# Reading an Antibody Interface Edit by Edit: A DUF1653 Domain Protein

The target is a DUF1653 domain-containing protein from Saccharospirillum; the sequence shown may be one domain of it. The binder is an antibody Fv, with a heavy chain (HC) and a light chain (LC). All structures and outcomes here, binding included, were computed rather than measured at the bench.

Target sequence: MGVSVAVVKPGIYQHFKGPTYRVIGLSRHSETEAPLVVYQCLYGDFDLWVRPLESFESQAEWEGEIVERFKWIQPLSEADWLALGKALASDSFSDSSNSEV

Starting design: VH: DVQLQESGPSLVKPSQTLSLTCSVTGDSITSDFWSWIRKFPGNRLEYMGYVMHRGRAVYNPSLKSRISITRDTSKNQYYLDLNSVTTEDTATYYCANYALGYWGQGTLVTVSA VL: DIVLTQSPATLSVTPGNSVSLSCRASQSATLAFHWYQQKSHESPRLLIKANNQLNSGIPSRFSGSGSGTDFTLSINSVETEDFGMYFCQQTSIFGNTFGGGTKLEIK

Co-folded model of the target and the binder:
Amino acid sequence: MGVSVAVVKPGIYQHFKGPTYRVIGLSRHSETEAPLVVYQCLYGDFDLWVRPLESFESQAEWEGEIVERFKWIQPLSEADWLALGKALASDSFSDSSNSEV
Amino acid sequence: DVQLQESGPSLVKPSQTLSLTCSVTGDSITSDFWSWIRKFPGNRLEYMGYVMHRGRAVYNPSLKSRISITRDTSKNQYYLDLNSVTTEDTATYYCANYALGYWGQGTLVTVSA
Amino acid sequence: DIVLTQSPATLSVTPGNSVSLSCRASQSATLAFHWYQQKSHESPRLLIKANNQLNSGIPSRFSGSGSGTDFTLSINSVETEDFGMYFCQQTSIFGNTFGGGTKLEIK
């Protein structure tokens, strides 16, 4: 029996400080079943990361306002999906600053 | 809220290294990514590169052999070093946060014999 | 690199009229698109971020639109303070580039 996974819209999201990410989708932690958002940094080495769904959907205070931590900004074309996948495959396992956001 | 200020020489001779400092106030240098941009005579803007949270920098490929962007977290400053300059490097240099929402005032650097 | 071509190079307008500034990308690979204003002796000012989002403190007469290769900055009812240079900017896996600018001037 699988738990129905909430839908996270695929595409480009922007963190409230400016960095952008390709959200691929949701996954589940194999041991805890916790929902994790799978995303790729669109900076640095284009590394792939995961983040708990609750954290991904959380809000932040920025410039005196409550804002979305990650805001969907646009879809990706089929060509963009392919190109970003190639960038990941060629430069995987690099150090990213995402853990500091 | 966040304020940035460039400092450094206004005149650099060809073949030397252009070195600039950006002083950041109102935010910690470790809580954002920080950029360098330049504007040539004739109003052409060029994105030079940025430094990330852990100090690793990413550079415009056209500059990669000559550019270094570093930081000093204890001074809350980050730096631009551009080696082997020519008169083509004459420009106004800006520091800015990654999102380019906060900019320094800009500093004109002339490369001349 | 993705080349951004802004047109027209100069746009003359009477205050109170509306204008549209064009920015065209050499290919449809932009991951984020932004617009900036720069007045004489000032630093650039971010107007529109993430294609169509108005930056904090920017008047609502500014708006951004477009996708793919064609992007537009619209200014509804131009005011005298709006004259100056306007630049577009894109981010892609090929890097970050700016357009050549459009000068908005009084007619």
């Amino acid at each position: 029996m699988g738990v129905s996974v909430a839908v996270v819209k695929p595409g480009i999201y922007q963190h409230f400080k400016g960095p952008t990410y390709r959200v691929i989708g949701l996954s589940r932690h194999s041991e805890t079943e916790a929902p994790l958002v799978v995303y790729q940094c669109l900076y640095g080495d284009f590394d792939l990361w995961v983040r708990p769904l609750e954290s991904f959907e959380s809000q932040a205070e920025w410039e005196g306002e409550i804002v979305e931590r990650f805001k969907w900004i646009q879809p990706l074309s089929e060509a963009d999906w392919l190109a970003l996948g190639k960038a990941l495959a060629s430069d995987s396992f690099s150090d990213s600053s995402n853990s500091e956001v | 809220d966040v304020q940035l200020q460039e400092s450094g020489p206004s005149l650099v001779k060809p073949s030397q290294t252009l070195s600039l400092t950006c002083s950041v106030t109102g935010d910690s240098i470790t809580s954002d990514f920080w950029s360098w941009i330049r504007k040539f005579p004739g109003n052409r803007l060029e994105y030079m590169g940025y430094v990330m949270h852990r100090g690793r920098a990413v550079y415009n490929p056209s500059l990669k052999s000559r550019i270094s962007i570093t930081r000093d977290t204890s001074k809350n400053q980050y730096y631009l070093d551009l080696n082997s300059v020519t008169t083509e490097d004459t420009a106004t240099y800006y520091c800015a946060n990654y999102a380019l929402g906060y900019w320094g005032q800009g500093t004109l650097v002339t490369v001349s014999a | 690199d993705i080349v951004l071509t802004q047109s027209p190079a100069t746009l003359s307008v009477t205050p109170g009229n509306s204008v549209s500034l064009s920015c065209r990308a050499s290919q449809s690979a932009t991951l984020a698109f932004h617009w900036y204003q720069q007045k004489s002796h000032e630093s650039p000012r971010l107007l529109i971020k993430a294609n169509n989002q108005l930056n904090s403190g920017i008047p609502s007469r500014f708006s951004g639109s477009g996708s793919g290769t064609d992007f537009t900055l619209s200014i509804n009812s131009v005011e005298t303070e709006d004259f100056g240079m306007y630049f577009c900017q894109q981010t892609s896996i090929f890097g970050n580039t700016f357009g050549g600018g459009t000068k908005l001037e009084i007619k």

Residues are numbered sequentially along each chain shown, not by an antibody scheme.

In the modelled starting complex, the heavy chain covered much of the site. In CDR-H1, D27 formed a salt bridge with target K17, S31 hydrogen-bonded to the same lysine through both backbone and side chain, and F33 lay against target P19 and Y43. In CDR-H2, Y50 and M52 rested on target Y43, H53 and R54 reached target S97 and E100 near the chain's end, and R56 paired with target D45. In CDR-H3, Y98 covered target G18 and P19, while Y102 hydrogen-bonded to target E63.

The light chain worked beside it. L31 sat among target I12, L42 and L84, A50 touched target I73, N51 hydrogen-bonded to target Q74, Q53 lay along target K71, and I93 met target F46 and L84.

Each variant below was compared with the reference, meaning the best design up to that point. An edit entered the reference only when its variant ranked higher.

## HC I29→V + LC Q53→T

This variant paired HC I29→V in CDR-H1 with LC Q53→T in CDR-L2, and together the edits were predicted to be harmless, with no real change in rank. HC position 29 had no steady target contact before or after. LC Q53 had lain along target K71; T53 hydrogen-bonded to that lysine instead. The HC D27 salt bridge and the S31 side-chain hydrogen bond to target K17 disappeared from the model, yet the ranking held. Threonine is also polar, which probably helped it suit the lysine. The reference stayed as it was.

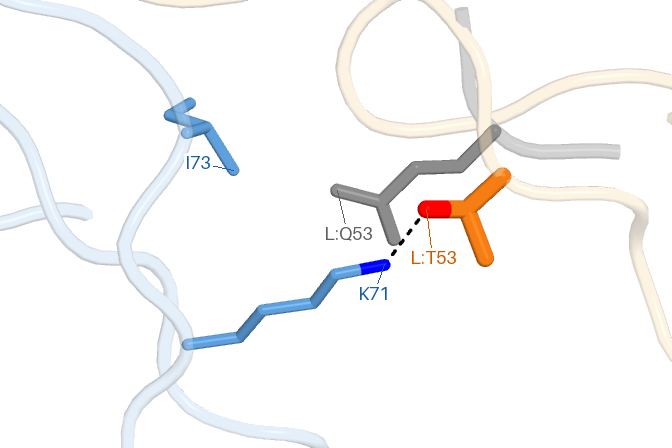
Close-up of LC Q53→T beside target K71 and I73, with the old side chain in gray, the new one in orange and the target's residues in blue. Here and below, any dashes link polar atoms that lie close in one sampled model; a bond that most other predictions lack is treated as absent in the text.

## HC S31→W + LC Q53→G

Here HC S31→W in CDR-H1 was joined by LC Q53→G in CDR-L2, and the predicted effect was negative. S31 had held target K17 with two hydrogen bonds; W31 made only marginal contact with it. G53, with no side chain, lost the contact with target K71. The HC D27 salt bridge also went, although the previous variant had lost it without penalty. LC L31 gained a backbone hydrogen bond to target Q74. A likely reason for the drop is that polar contacts to two lysines were given up, but the two edits cannot be separated. Neither was kept.

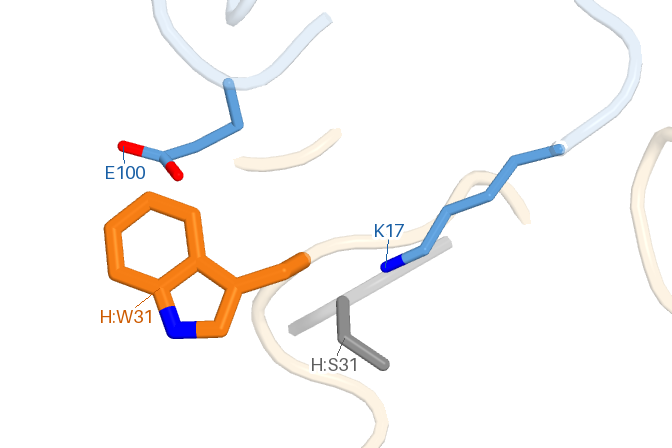
Close-up of HC S31→W with target K17 and E100.

## HC D27→S + HC Y50→E

Two heavy-chain edits, D27→S in CDR-H1 and Y50→E in CDR-H2, were predicted to be strongly harmful together. In the reference, D27 formed the salt bridge with target K17, while Y50 lay on target Y43 and hydrogen-bonded to the backbone of target G44. The variant gave no dependable modelled complex, so its new contacts cannot be read. One inference is that the site lost a negative charge facing a lysine and an aromatic ring facing a tyrosine. How much each loss mattered is unknown. The reference was unchanged.

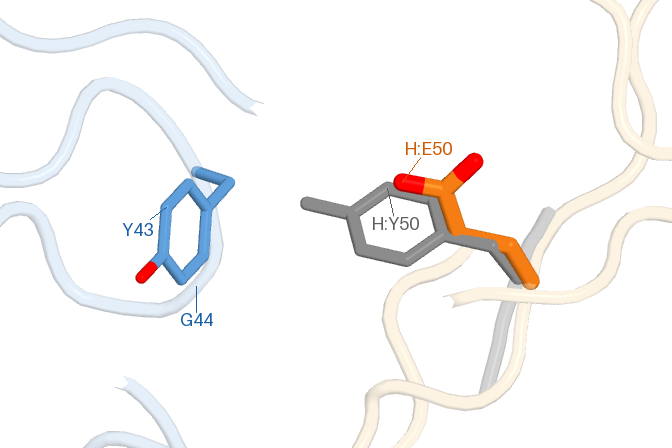
Close-up of HC Y50→E, the variant laid onto the earlier design's pose, with target Y43 and G44.

## LC A29→G + LC S56→R

Both edits fell in the light chain, A29→G in CDR-L1 and S56→R in CDR-L2, and the predicted effect was positive. Position 29 brushed target D80 before and after, with no visible difference. Position 56 changed more: S56 had made only slight contact with target E63, whereas R56 lay firmly against it. Arginine's positive charge suits a glutamate, which plausibly contributed to the gain, though the pair was tested together. Both edits were carried forward, so the reference now had LC G29 and LC R56.

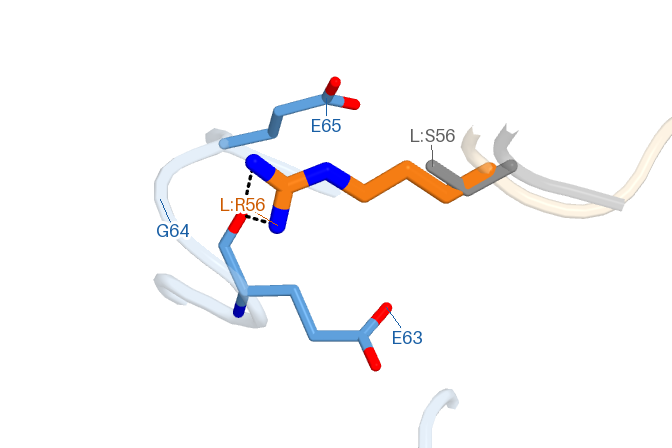
Close-up of LC S56→R with target E63, G64 and E65.

## HC F33→S + HC Y98→W

F33→S in CDR-H1 and Y98→W in CDR-H3 changed two neighbors on the same target patch, and the combination was predicted to be strongly harmful. F33 had rested on target P19 and Y43, and Y98 on target G18 and P19. No trustworthy pose came back for the variant. Serine is small and polar, so it probably could not replace phenylalanine's nonpolar cover. The tryptophan's share cannot be judged from this variant. The reference stood.

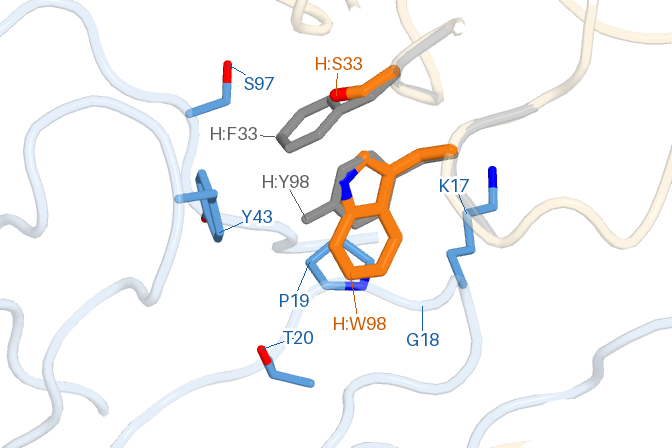
Close-up of HC F33→S and HC Y98→W, the variant laid onto the earlier design's pose, with target K17, G18, P19, T20, Y43 and S97.

## HC D27→T + HC S31→F

This variant changed both CDR-H1 residues that faced target K17, D27→T and S31→F. The predicted effect was negative, though smaller than in the variant just before. T27 had no steady target contact where D27 had made a salt bridge. F31 kept the backbone hydrogen bond to K17 but lost the side-chain one. HC Y50 also lost its packing against target Y43. Threonine carries no charge and phenylalanine's side chain cannot hydrogen-bond, so weaker modelled attraction to the lysine is a reasonable inference. Neither edit was adopted.

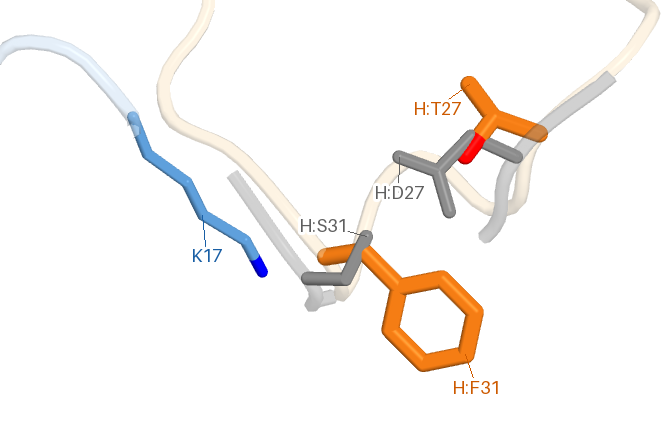
Close-up of HC D27→T and HC S31→F with target K17.

## HC S31→N + LC T30→G

With HC S31→N in CDR-H1 and LC T30→G in CDR-L1, the predicted effect was neutral. N31 kept the backbone hydrogen bond to target K17 but not the side-chain one. G30 swapped the backbone hydrogen bond of T30 to target Q74 for one to target D80. Elsewhere, the HC D27 salt bridge, HC Y50's contact with target Y43 and LC L31's contact with target I12 were lost, while HC F33 reached target V101 and HC R54 engaged target N98. These gains may have offset the losses. The reference did not change.

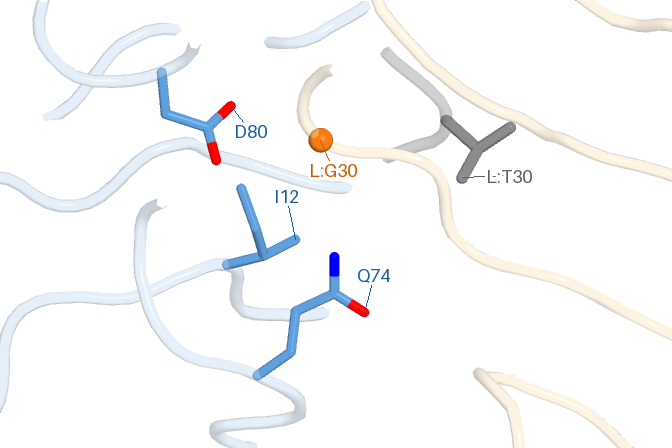
Close-up of LC T30→G, the old binder laid onto the new pose, with target I12, Q74 and D80.

## LC Q53→W + LC I93→V

Q53→W in CDR-L2 and I93→V in CDR-L3 were predicted to be harmful as a pair. W53 still lay against target K71, as Q53 had. V93 kept target F46 but lost target L84, and LC L31 lost L84 too. The heavy chain gave up the D27 salt bridge and the S31 side-chain hydrogen bond to target K17, while R54 gained contact with target N98. Valine is smaller than isoleucine, which may explain the thinner nonpolar contact around L84. Both edits were dropped.

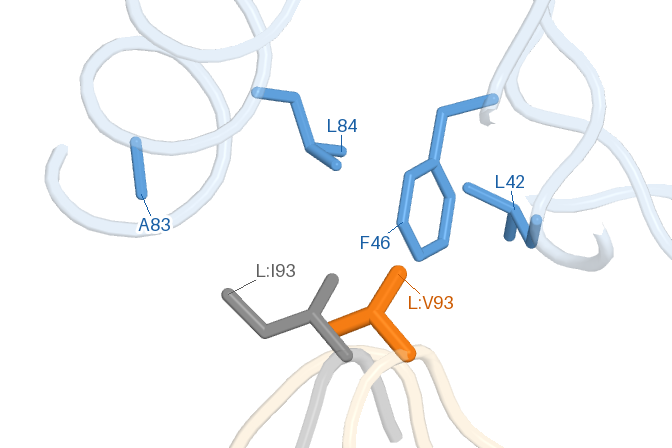
Close-up of LC I93→V with target L42, F46, A83 and L84.

## HC V58→N + HC A99→F

V58→N in CDR-H2 and A99→F in CDR-H3 were predicted to be strongly harmful together. Neither original residue was a major contact: V58 grazed target G44, and A99 grazed target K17 and G18. The model offered no reliable placement for the variant. Phenylalanine is far larger than alanine, so crowding close to K17 and G18 is a possible cause, but the asparagine cannot be cleared. The reference remained in place.

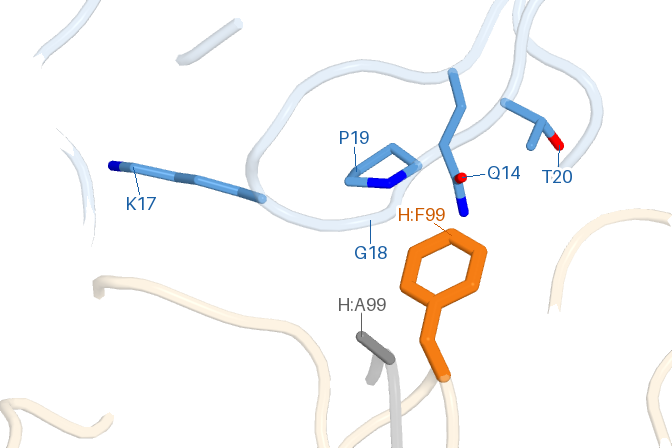
Close-up of HC A99→F with target Q14, K17, G18, P19 and T20.

## HC R56→V + LC Q53→W

HC R56→V and LC Q53→W, one in each chain's second CDR, had a negative predicted effect. HC R56 had formed a salt bridge with target D45; V56 had no steady contact at all. W53 spread over target Q14, F16 and K71, LC A50 gained contact with Q14, and LC R56 reached target E65. On the other side, LC L31 lost target I12, and HC D27 and S31 lost their side-chain links to target K17. The uncharged valine could not pair with D45, and the tryptophan's wider contact apparently did not compensate. The reference was retained.

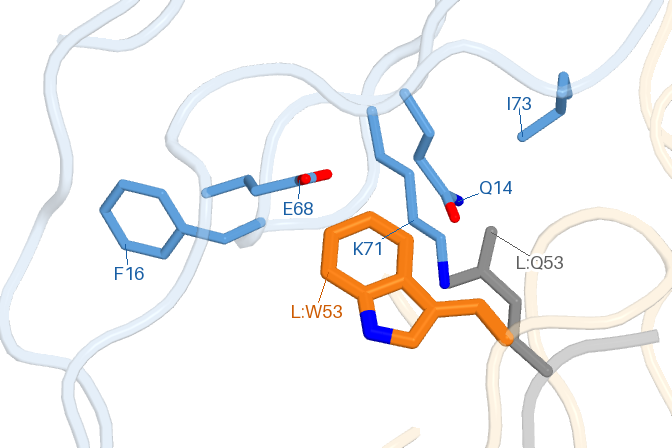
Close-up of LC Q53→W with target Q14, F16, E68, K71 and I73.

## HC R56→L + LC R56→S

This variant removed two arginines that share a number but sit on different chains: HC R56→L, and LC R56→S, which undid an edit carried forward earlier. It was predicted to be strongly harmful. HC R56 had paired with target D45, and LC R56 had lain against target E63. No dependable complex was modelled. Losing two positive charges that faced acidic residues is a plausible reason, but the share of each is unresolved. Both arginines stayed in the reference.

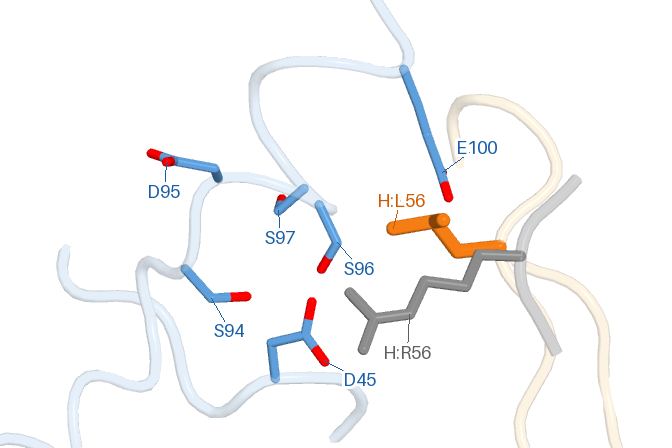
Close-up of HC R56→L with target D45, S94, D95, S96, S97 and E100.

## HC Y98→W + LC G29→A

HC Y98→W in CDR-H3 returned with a different partner, LC G29→A in CDR-L1, which restored the starting residue. Again the predicted effect was strongly negative. W98 still covered target G18 and P19, and A29 still only brushed target D80. HC F33 lost target P19, and HC D27 and S31 lost side-chain links to target K17, while LC I93 gained target A83. Tryptophan's extra bulk may have disturbed its neighbors, but the contacts do not fully explain so large a drop. The reference kept Y98 and G29.

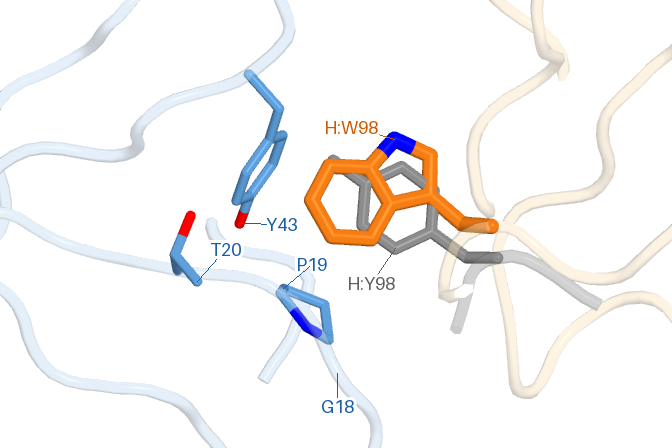
Close-up of HC Y98→W with target G18, P19, T20 and Y43.

## HC R54→D + LC A32→L

HC R54→D in CDR-H2 and LC A32→L in CDR-L1 were predicted to be helpful together. R54 had touched target D95 and S97 only lightly, and D54 had no steady contact. L32 made the same light contacts with target T20, I73 and Q74 as A32. LC T30 now touched target I12 and hydrogen-bonded to target D80, but its backbone bond to Q74 went, as did HC Y50's contact with target Y43 and LC L31's with I12. These mixed changes do not explain the gain. Both edits joined the reference.

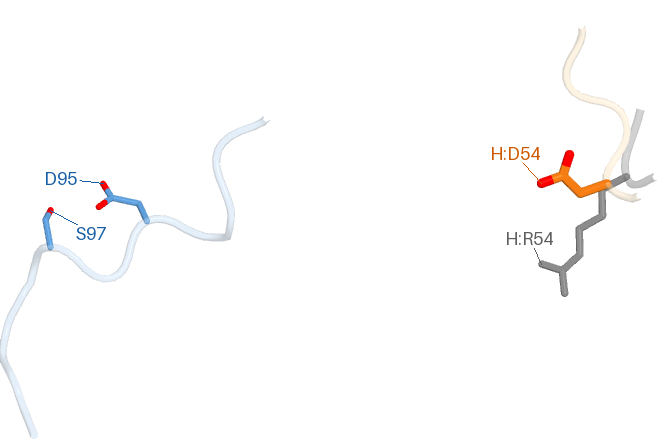
Close-up of HC R54→D with target D95 and S97.

## LC T30→S + LC A50→F

T30→S in CDR-L1 and A50→F in CDR-L2 also had a positive predicted effect. S30 hydrogen-bonded to target S77 and D80, giving up the contact T30 had made with target I12. The larger change was at position 50: A50 had only grazed target Q14 and I73, while F50 lay across Q14, G18, T20 and I73. LC Q53 added a hydrogen bond to Q14. Phenylalanine's larger nonpolar surface probably helped, although S30 may have contributed. Both edits were carried forward.

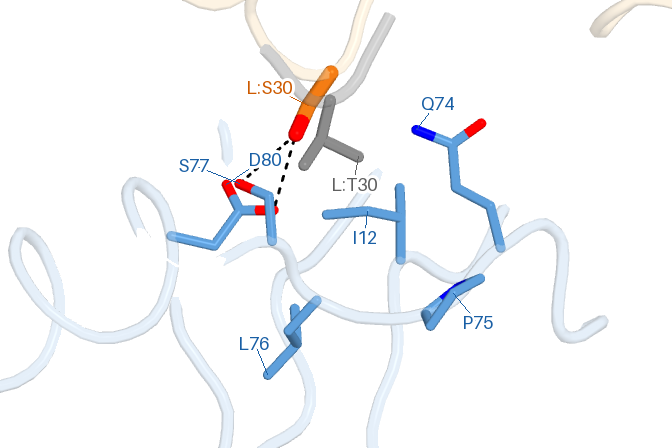
Close-up of LC T30→S with target I12, Q74, P75, L76, S77 and D80.

## HC D54→R + LC F94→L

HC D54→R restored the starting arginine in CDR-H2, alongside LC F94→L in CDR-L3; the predicted effect was neutral. R54 touched target S97 and N98 lightly, and LC position 94 had no steady contact with either residue. HC F33 and M52 gained target S99, and LC S30 gained target L76. Against that, the HC D27 salt bridge, HC H53's hydrogen bond to the backbone of target E100 and LC F50's contact with target I73 were lost. Position 54 probably lies where charge matters little to the prediction. The reference kept D54 and F94.

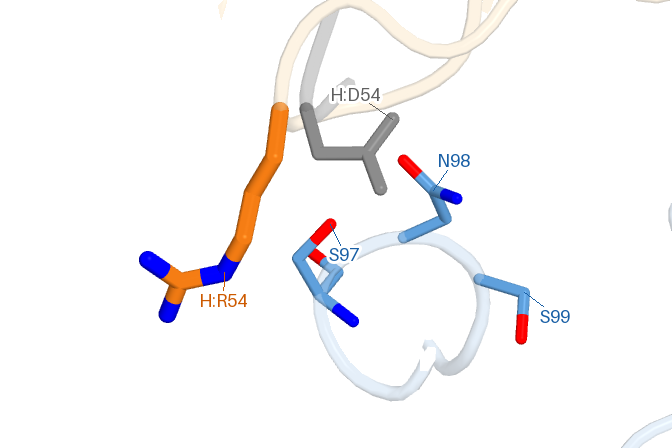
Close-up of HC D54→R with target S97, N98 and S99.

## HC F33→L + HC D54→R

F33→L in CDR-H1 and D54→R in CDR-H2 were predicted to be harmless together. F33 had touched target P19, Y43 and V101; L33 kept only Y43. R54 lay against target D95, HC R56 packed more closely on target D45, and LC S30 added contacts with target L76 and S77. HC H53 lost its hydrogen bond to the E100 backbone, and LC Q53 its packing on target K71. Leucine is still nonpolar, which may be why it was tolerated. The reference was left unchanged.

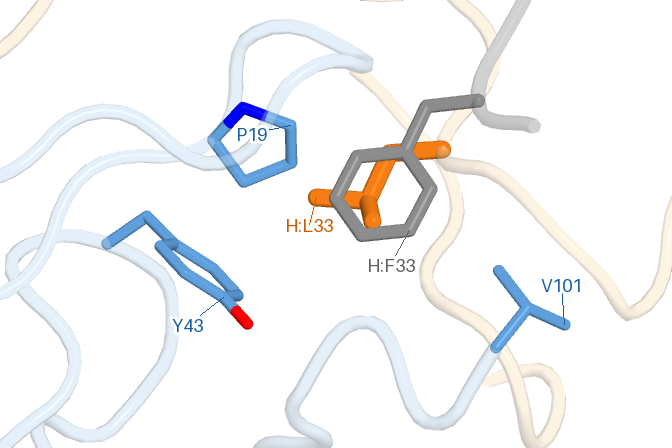
Close-up of HC F33→L with target P19, Y43 and V101.

## The overall best design

The best design was the variant that introduced LC T30→S + LC A50→F. It also carried HC R54→D, LC A29→G, LC A32→L and LC S56→R, and was predicted to be far better than the start.

Final design: VH: DVQLQESGPSLVKPSQTLSLTCSVTGDSITSDFWSWIRKFPGNRLEYMGYVMHDGRAVYNPSLKSRISITRDTSKNQYYLDLNSVTTEDTATYYCANYALGYWGQGTLVTVSA VL: DIVLTQSPATLSVTPGNSVSLSCRASQSGSLLFHWYQQKSHESPRLLIKFNNQLNRGIPSRFSGSGSGTDFTLSINSVETEDFGMYFCQQTSIFGNTFGGGTKLEIK

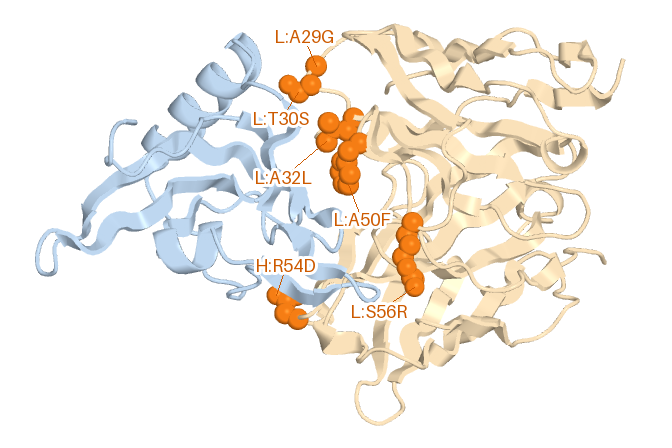
The whole final complex, with the target in pale blue, the binder in pale orange, and the side chains that differ from the start shown as orange spheres.

## What this target wants from a binder

The predictions favor a heavy chain that meets target K17 with polar or acidic CDR-H1 residues. D27 and S31 fill that role. Asparagine at 31 was tolerated, while tryptophan and phenylalanine there came with losses. The D27 salt bridge is better seen as useful than essential, since it vanished from some variants that held their rank.

Around target G18, P19 and Y43, the predictions favor nonpolar or aromatic cover. Y98 is best left alone: both variants with tryptophan there fell sharply. Position 33 accepted leucine, but serine appeared in a variant that failed badly. Y50 and the small A99 also seem worth keeping, though their replacements were never tested alone.

Acidic target residues call for arginine: HC R56 facing D45 and LC R56 facing E63. Every variant that removed the heavy-chain arginine ranked lower, always with a second edit present.

On the light chain, a large nonpolar residue at 50 looks favorable across Q14, G18, T20 and I73, and a small polar residue at 30 suits S77 and D80. At 53, a polar side chain near K71 is the safer choice; glycine and tryptophan appeared only in lower-ranked variants. HC position 54 seems permissive. Because edits came in pairs, these preferences are computed leads, and testing single edits would sharpen them.